# Side-chain changes in a nanobody against toad glutathione S-transferase P 1

The target is the GST C-terminal domain of glutathione S-transferase P 1 from *Bufo bufo*.

Target sequence: NPREASLIDMVNDGVEDLRLKYLKMIYQNYENGKDDYVKALPTNLGHFERLLASNNEGKGFVVGAHISFADYNLVDLLHNHLVLAPDCLSGFPLLCAYVKRISSRPKLEAYLSSDAHKKRPI

Starting nanobody sequence: ELQLVESGGGLVQAGGSLTVSCAASGRTFSISMMGWSRQAPGKERELVAVIMSSGRIFYADTVKGRFTISRDNAKNTLYLQMNSLKPEDTAMYYCAAFYRGTPGRMYWGQGTQVTVSG

A model of the two together, with the target as the first chain:
């Protein structure tokens, strides 16, 4: 439905906005910027926790009743951040459960390997 | 320990093309993403392009459409094809890898100089 498609795009734009900040920190200012970036993560992750909480009590997806590319892209982003800061999700129980739930799906690897995913802007 | 060695830099005329490469050796299975940064004299290091472990690719706006990053996993080699080069692209180009671990760790190569003459 068009309303859900628009919401999915908006959520995904937020995912990719954070990914850009992450990559700039890593590749431009890692040594001096890592601590400040990690300190600021709860604000950014809190947004996603609240989005998840507003849909099926956090037990579903970021939008609607069905998984979308925004869920896969968010989980990919969260995996990146767990490499950076293994404790970053400790204050966000819905995101913790969500990452595990979505990561266990058989279609995640296929999506992440797809040409459509690889060609999307960051 | 992971080692990164860049090569392929040189002098090229504006509008020209050049490919730089980065050979990774050592414990490469722990790399979560690889990329290129560059630094011109007197300027801060600038992100150029990244390939993530998922295969997703990022390009900085300043190089999008002109540069192509690619990876040969069999050779553990990262490439950056640079087309339509401008004098502004003159910099030391550094290969970088973000190493999977607790905590994560960045590894950098020694750099390869690219000089674009007008």
């Amino acid at each position: 439905n068009p309303r859900e498609a628009s919401l999915i795009d908006m959520v995904n734009d937020g995912v990719e906005d954070l990914r850009l900040k992450y990559l700039k920190m890593i590749y431009q200012n890692y040594e001096n910027g890592k601590d400040d970036y990690v300190k600021a993560l709860p604000t950014n992750l809190g947004h996603f926790e609240r989005l998840l909480a507003s849909n099926n009590e956090g037990k579903g997806f970021v939008v609607g009743a069905h998984i979308s590319f925004a869920d896969y892209n968010l989980v990919d982003l969260l995996h990146n951040h767990l490499v950076l800061a293994p404790d970053c999700l400790s204050g966000f129980p819905l995101l913790c459960a969500y990452v595990k739930r979505i990561s266990s799906r058989p279609k995640l690897e296929a999506y992440l390997s797809s040409d459509a995913h690889k060609k999307r802007p960051i | 320990e992971l080692q990164l060695v860049e090569s392929g830099g040189g002098l090229v005329q504006a509008g020209g093309s050049l490919t730089v490469s980065c050979a990774a050796s050592g414990r490469t299975f722990s790399i979560s993403m690889m990329g290129w940064s560059r630094q011109a004299p007197g300027k801060e290091r600038e992100l150029v392009a990244v390939i993530m472990s998922s295969g997703r690719i990022f390009y900085a706006d300043t190089v999008k459409g002109r540069f192509t990053i690619s990876r040969d996993n069999a050779k553990n080699t990262l490439y950056l094809q640079m087309n339509s080069l401008k004098p502004e692209d003159t910099a030391m180009y550094y290969c970088a890898a973000f190493y999977r671990g607790t905590p994560g760790r960045m590894y950098w190569g020694q750099g390869t100089q690219v000089t674009v003459s007008g």

All structures and effects on binding described here are inferred by computation, and none has been measured.

## Round 1: Met52Ala/Phe98Ser

Met52Ala/Phe98Ser comes out behind the starting design in the prediction. In CDR3, the binder's Phe98 originally lies against target Ile26, Tyr30, Val83 and Leu84, while its Met52 in CDR2 rests on target Arg19. The variant cannot be placed reliably on the target, plausibly because two small residues offer too little nonpolar surface. The starting design remains the template, the best design so far, to which each change is made.

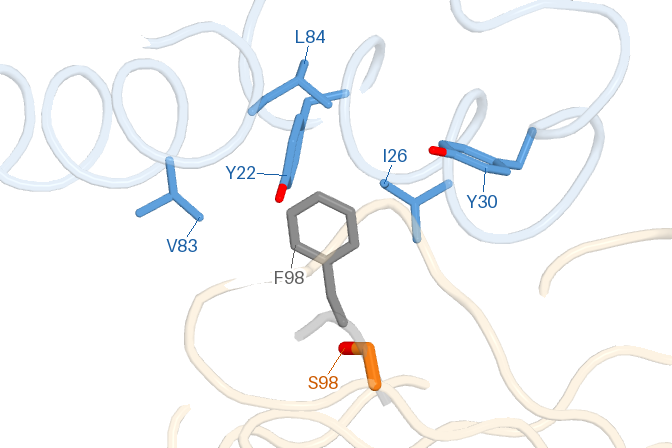
Phe98Ser is shown with the old side chain in gray, the new one in orange, and target residues including Ile26, Tyr30, Val83 and Leu84 in blue. In every panel, a dashed line is a polar contact in that particular model; the description keeps to bonds found in a majority of the models.

## Round 2: Met52Ala/Met106Arg

Predicted affinity falls with Met52Ala/Met106Arg, so the template stays. The binder's Ala52 loses touch with target Arg19. Its Arg106 in CDR3 keeps target Tyr30 and forms a salt bridge with Glu31, but gives up methionine's packing against Ile26 and Tyr27. The nanobody shifts, and its Ser37 loses a hydrogen bond to the target Tyr27 backbone. The new charge pair apparently cannot repay these losses.

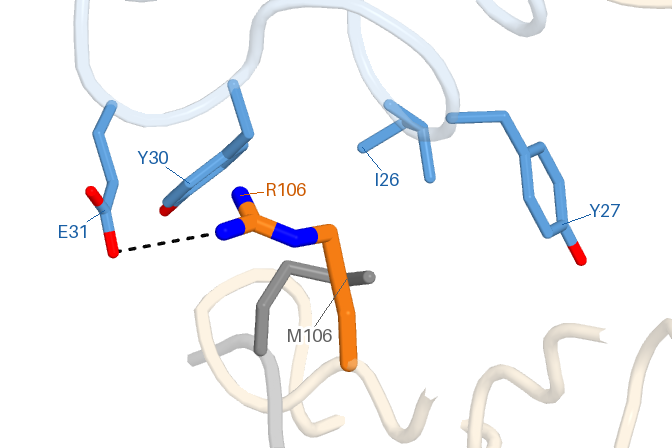
Met106Arg is shown beside target Ile26, Tyr27, Tyr30 and Glu31.

## Round 3: Val50Glu/Ala96Val

The modelled interface deteriorates with Val50Glu/Ala96Val, and neither change is kept. Both binder positions still touch target Tyr27, and position 50 retains target Leu23, but the binder's Met106 and Trp108 lose contact with that tyrosine. Glutamate may be costly to bury in these largely nonpolar surroundings, or the larger valine may displace its neighbours.

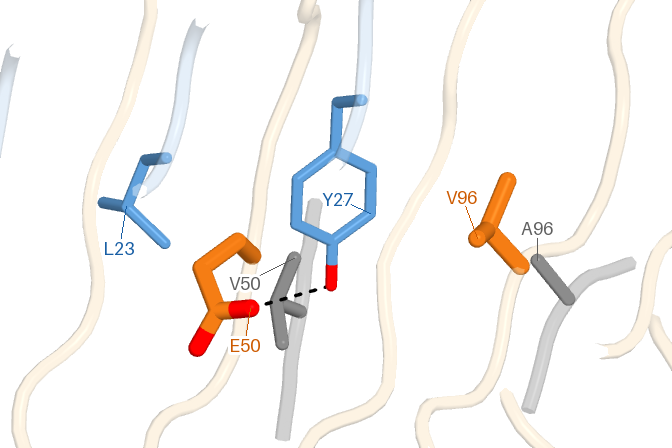
Val50Glu/Ala96Val appears with target Leu23 and Tyr27.

## Round 4: Met52Val/Gly101Ile

With Met52Val/Gly101Ile, predicted affinity falls and the template is retained. Beforehand, binder Met52 meets target Arg19, and binder Gly101 only grazes target Val83. No dependable arrangement emerges for the variant, so contacts cannot explain the result. Valine has less reach than methionine, and isoleucine could restrict a CDR3 conformation that glycine allows.

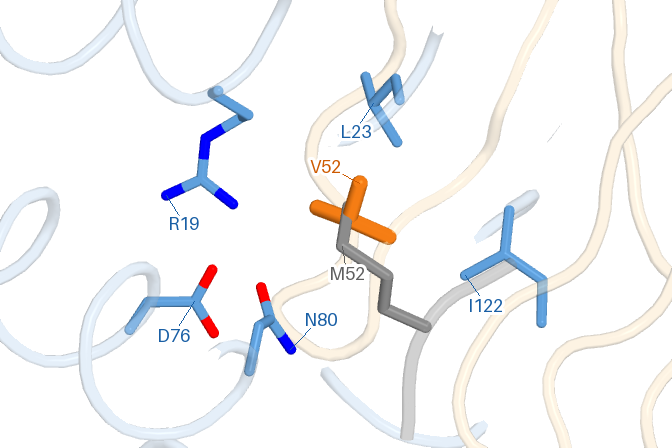
Met52Val is drawn with target Arg19, Leu23 and Ile122.

## Round 5: Arg56Ser/Tyr99Ile

Arg56Ser/Tyr99Ile comes out about level in the prediction and is not adopted. The binder's Arg56 in CDR2 makes a salt bridge with target Glu16, hydrogen bonds to Asn73 and the Pro121 backbone, and a contact with His117; serine merely brushes target Asp76. Binder position 99 loses a marginal contact with target Val83. Arginine may contribute less than its contacts suggest, perhaps because it also brings a positive charge close to target Arg19.

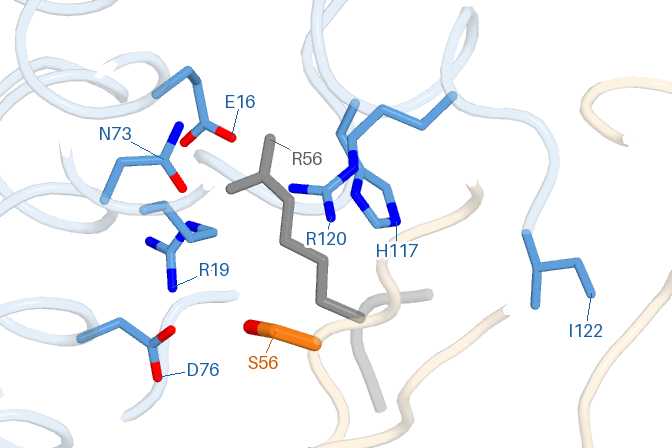
Arg56Ser is shown among target Glu16, Arg19, Asn73, Asp76 and His117.

## Round 6: Met52Tyr/Gly55Glu

Predicted affinity rises with Met52Tyr/Gly55Glu, which becomes the template. The binder's Tyr52 keeps target Arg19 and adds Leu23, while its Glu55 lies against the oppositely charged target Lys118, which glycine hardly reaches. Binder Met33, Arg100 and Thr102 gain hydrogen bonds, although Met33 loses target Ile26 and binder Phe98 loses target Val83 and Leu84. Wider coverage by CDR2 may explain the gain, but neither change can be credited alone.

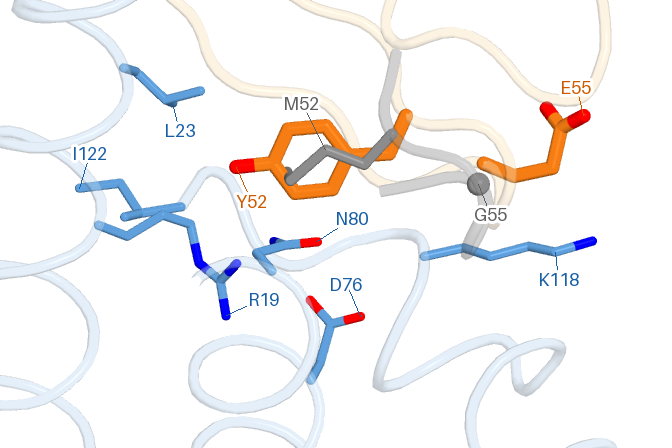
Met52Tyr/Gly55Glu appears with target Arg19, Leu23 and Lys118.

## Round 7: Gly104Pro

Gly104Pro improves the modelled interface and is carried forward. The binder's glycine uses its backbone to hydrogen-bond with target Tyr30, whereas proline sets its ring against target Val83. Binder Arg100 also gains contact with that valine, while binder Thr102 lets go of it and of target Pro86. Proline probably suits this nonpolar spot and may also stiffen CDR3 in a useful shape.

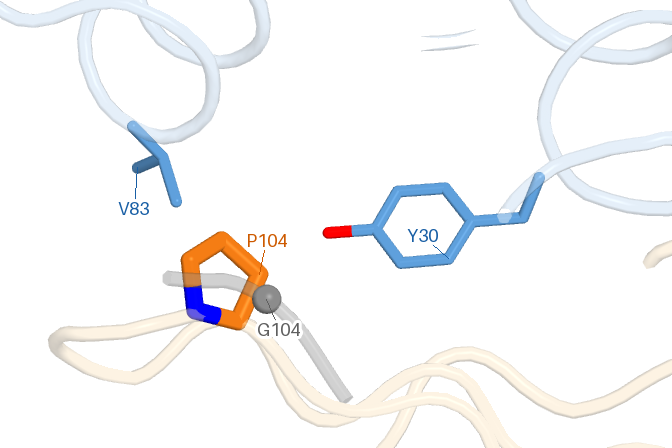
Gly104Pro is shown with target Tyr30 and Val83.

## Round 8: Val50Tyr/Arg56Trp

Val50Tyr/Arg56Trp comes out far behind in the prediction and is set aside. In the template, binder Val50 fits against target Leu23 and Tyr27, and binder Arg56 now pairs with target Asp76. The variant has no trustworthy binding geometry. Since an earlier variant tolerates the loss of Arg56, crowding by one or both aromatic rings seems likelier than the missing charge as the cause.

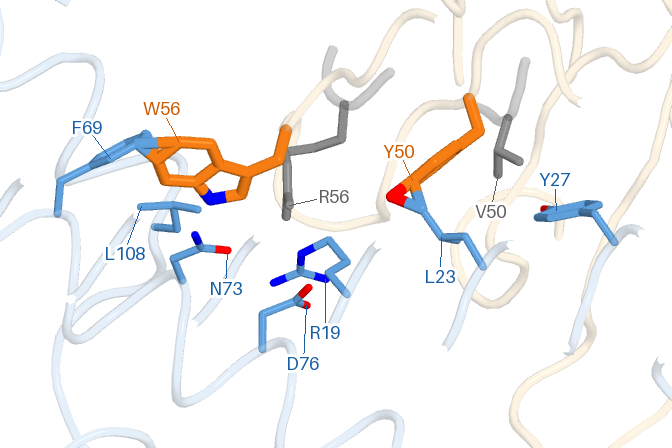
Val50Tyr/Arg56Trp is drawn with target Arg19, Leu23, Tyr27 and Asp76.

## Round 9: Arg100Ile/Met106Trp

Predicted affinity falls sharply with Arg100Ile/Met106Trp, leaving the template in place. Isoleucine cannot reproduce the hydrogen bond from binder Arg100 to target Asn80. Tryptophan may be too bulky for the space that binder Met106 occupies against target Ile26, Tyr27 and Tyr30. Both explanations are tentative, because the variant's position on the target is uncertain.

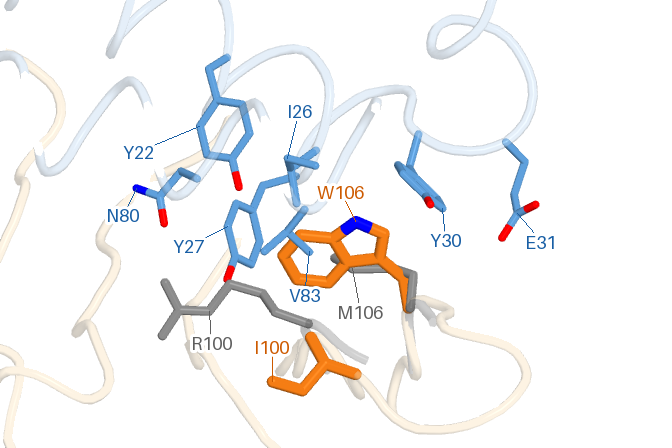
Arg100Ile/Met106Trp is laid onto the earlier design's pose, with target Ile26, Tyr27, Tyr30, Asn80 and Val83.

## Round 10: Tyr52Met/Ser53Trp

The modelled interface improves greatly with Tyr52Met/Ser53Trp, and both changes enter the template. Binder Ser53 has no stable partner, but Trp53 reaches target Asn80 and Val83. The binder's restored Met52 exchanges tyrosine's hydrogen bond to target Arg19 for packing, keeps Leu23 and adds Ile122. Binder Met33 and Leu47 also pick up target Leu23 and Lys24, respectively.

Binder Arg56 loses its salt bridge with target Asp76, and binder Arg100 its hydrogen bond to target Asn80. The broader packing seems to outweigh these polar losses, though the share of each change is not isolated.

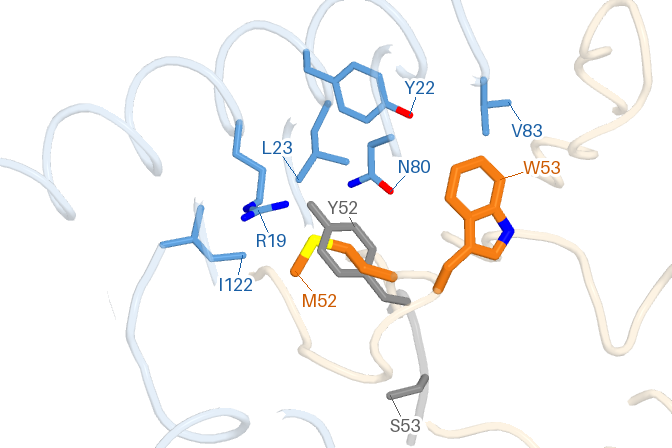
Tyr52Met/Ser53Trp is shown with target Arg19, Leu23, Asn80, Val83 and Ile122.

## Round 11: Ala96Thr/Pro104Asp

Ala96Thr/Pro104Asp brings a large fall in predicted affinity and is not kept. Binder Thr96 still touches target Tyr27, but binder Asp104 trades proline's contact with target Val83 for a backbone hydrogen bond to Tyr30. The nanobody moves, its Trp53 leaves target Asn80 and Val83, and its Ser37 loses the bond to the target Tyr27 backbone. Added polarity at either position, or a looser CDR3, could be responsible.

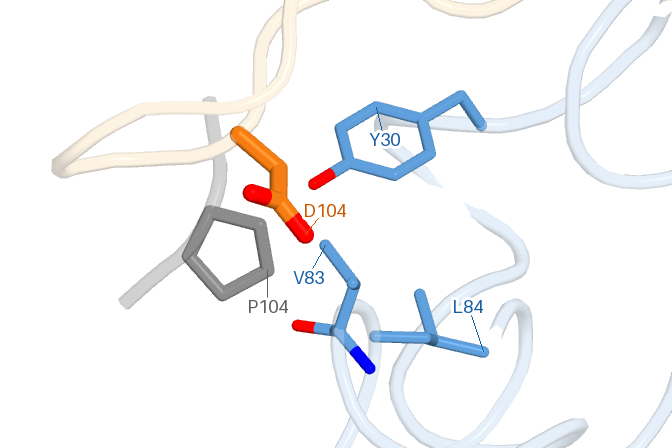
Pro104Asp appears beside target Tyr30, Val83 and Leu84.

## Round 12: Phe58Tyr

Phe58Tyr leaves predicted affinity about the same, and the template keeps phenylalanine. Either ring at this CDR2 position covers target Leu20, Leu23 and Ile122, although binder Trp53 loses target Val83 in the variant. The shared ring appears to do the work, with little benefit from the hydroxyl.

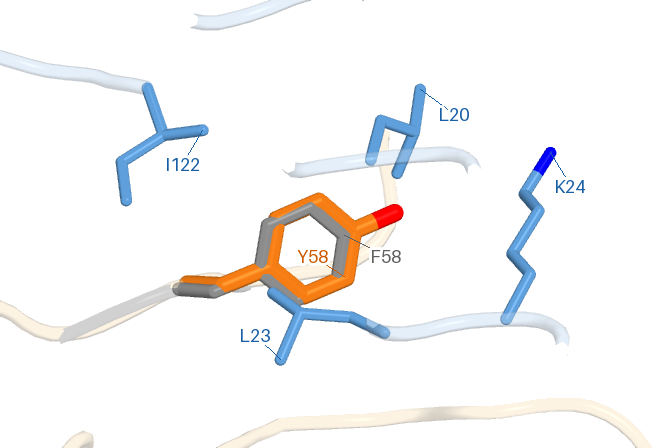
Phe58Tyr is drawn with target Leu20, Leu23, Lys24 and Ile122.

## Round 13: Val50Met

With Val50Met, the modelled interface deteriorates severely, so valine stays. The binder's Val50 now touches only target Tyr27; methionine reaches Leu23 as well, while binder Leu47 loses target Lys24. These modest differences do not explain so large a drop. Glutamate and tyrosine here also belong to variants that fall behind, which suggests that the site has room for only a compact side chain.

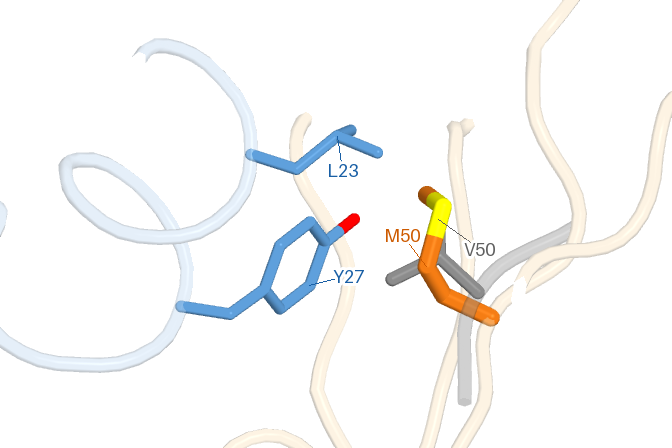
Val50Met is shown beside target Leu23 and Tyr27.

## Round 14: Arg56Lys/Met106Gln

The prediction puts Arg56Lys/Met106Gln behind the template, which is retained. Binder Lys56 preserves the salt bridge to target Glu16 and bonds with Asn73, but lacks arginine's contacts with His117, Ile122 and the Arg120 backbone. Binder Gln106 keeps target Tyr30 and hydrogen-bonds to the Ile26 backbone, yet no longer packs against Ile26 or Tyr27. Binder Pro104 also loses target Val83. As with arginine at position 106, a polar link may be a poor substitute for nonpolar packing.

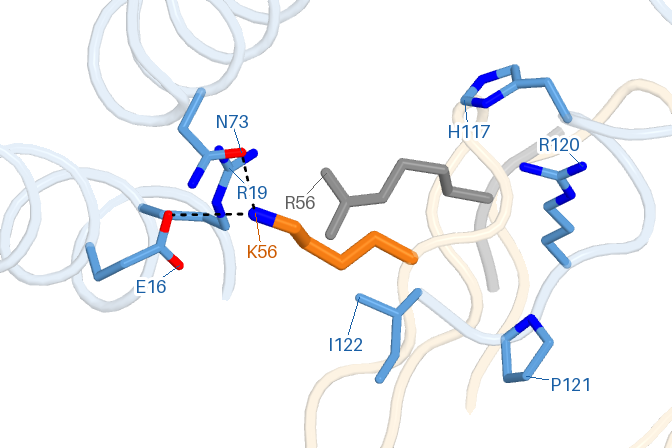
Arg56Lys appears among target Glu16, Arg19, Asn73, His117, Arg120 and Ile122.

## Round 15: Met33Trp/Arg56Lys

Predicted affinity falls steeply for Met33Trp/Arg56Lys, and the pair is dropped. In CDR1, binder Trp33 retains target Tyr22, Leu23 and a backbone hydrogen bond to Tyr27, but its packing moves from Tyr27 to Asn80. Binder Trp53 loses target Asn80 and Val83, suggesting that the two tryptophans compete for space. Meanwhile, binder Lys56 sits against the like-charged target Arg19 without the salt bridge to Glu16, which may add to the cost.

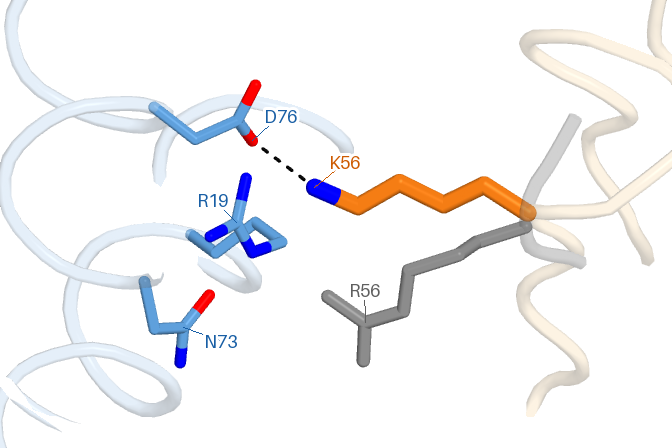
Arg56Lys is shown with target Arg19, Asn73 and Asp76, with the old binder laid onto the new pose.

## Round 16: Met106Ile

The modelled interface holds steady with Met106Ile, and the template is unchanged. Like methionine, isoleucine lies against target Ile26, Tyr27 and Tyr30. Taken with the arginine, glutamine and tryptophan variants, this suggests that a medium-sized nonpolar side chain matters here more than its exact shape.

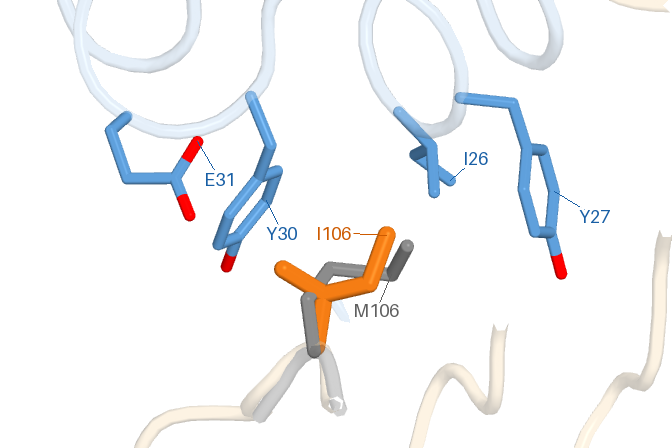
Met106Ile is drawn with target Ile26, Tyr27, Tyr30 and Glu31.

## Round 17: Ala96Pro/Phe98Asp

Ala96Pro/Phe98Asp ends up far behind in the prediction and is not carried forward. Binder Pro96 still meets target Tyr27, but binder Asp98 abandons target Ile26 and Tyr30 for Val83. Among other rearrangements, binder Met33 loses its backbone hydrogen bond to target Tyr27, and binder Trp53 trades target Asn80 for His79. A carboxylate probably fits this nonpolar patch poorly, and proline may distort the strand leading into CDR3.

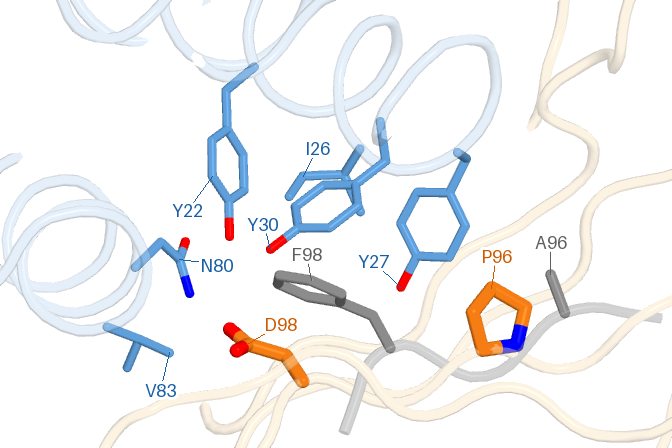
Ala96Pro/Phe98Asp appears with target Ile26, Tyr27, Tyr30 and Val83.

## Round 18: Met33Gln/Phe98Leu

With Met33Gln/Phe98Leu, predicted affinity falls, and the template stands. Binder Gln33 adds a hydrogen bond to target Tyr27 but gives up methionine's packing against Tyr22, Leu23 and Tyr27. Binder Leu98 keeps target Ile26 without reaching Tyr30. Both changes thin the nonpolar cover of the same target helix, which is the likely cause.

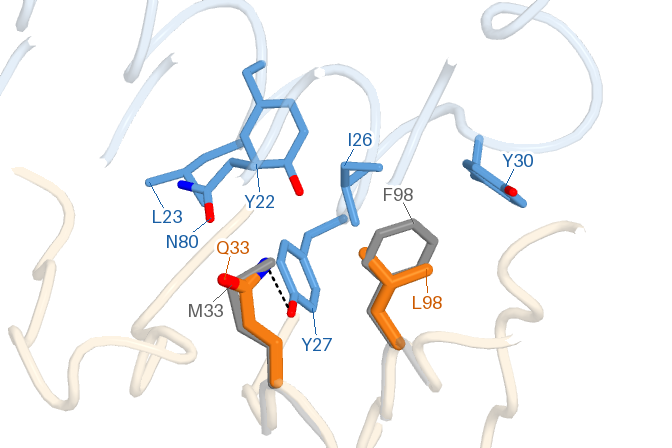
Met33Gln/Phe98Leu is shown with target Tyr22, Leu23, Ile26, Tyr27 and Tyr30.

## The design with Ser53Trp/Gly55Glu/Gly104Pro

The best design overall is the template from round 10, which differs from the start by Ser53Trp/Gly55Glu/Gly104Pro. Its predicted affinity is far higher than that of the starting nanobody, and its interface is modelled with confidence.

Final nanobody sequence: ELQLVESGGGLVQAGGSLTVSCAASGRTFSISMMGWSRQAPGKERELVAVIMWSERIFYADTVKGRFTISRDNAKNTLYLQMNSLKPEDTAMYYCAAFYRGTPPRMYWGQGTQVTVSG

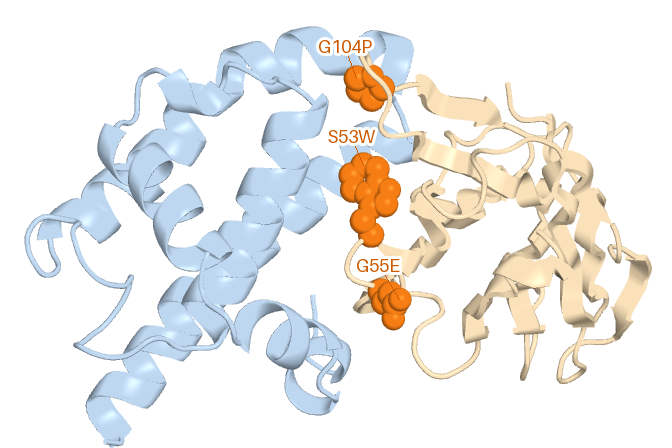
The whole complex is shown with the target in pale blue, the binder in pale orange, and the Ser53Trp/Gly55Glu/Gly104Pro side chains as orange spheres.

## What this target wants from a binder

The predictions favor close nonpolar packing along the target helix bearing Leu23, Ile26, Tyr27 and Tyr30. Target Tyr27 is central: binder Met33, Leu47, Val50, Ala96, Met106 and Trp108 surround it, and binder Ser37 bonds to its backbone. On the binder, the preferred set is a compact valine at 50, methionine or isoleucine at 106, and phenylalanine or tyrosine at 58. Methionine at 33, alanine at 96 and phenylalanine at 98 are also favored, though only on the evidence of paired changes.

Around this core, the predictions favor covering target Asn80 and Val83, with a large aromatic residue at binder position 53 and proline at 104. The best design also lays a long, flexible Met52 across target Arg19, Leu23 and Ile122, and pairs an acidic Glu55 with target Lys118. Binder Arg56 appears less important than its many contacts imply.

The predictions weigh against extra bulk at binder position 50 and, less directly, against tryptophan at 33 or 106, short side chains at 52, and polar or charged residues at 33, 50, 98, 104 or 106. In these models, a new hydrogen bond or salt bridge does not rescue a variant that strips side-chain packing from target Tyr27.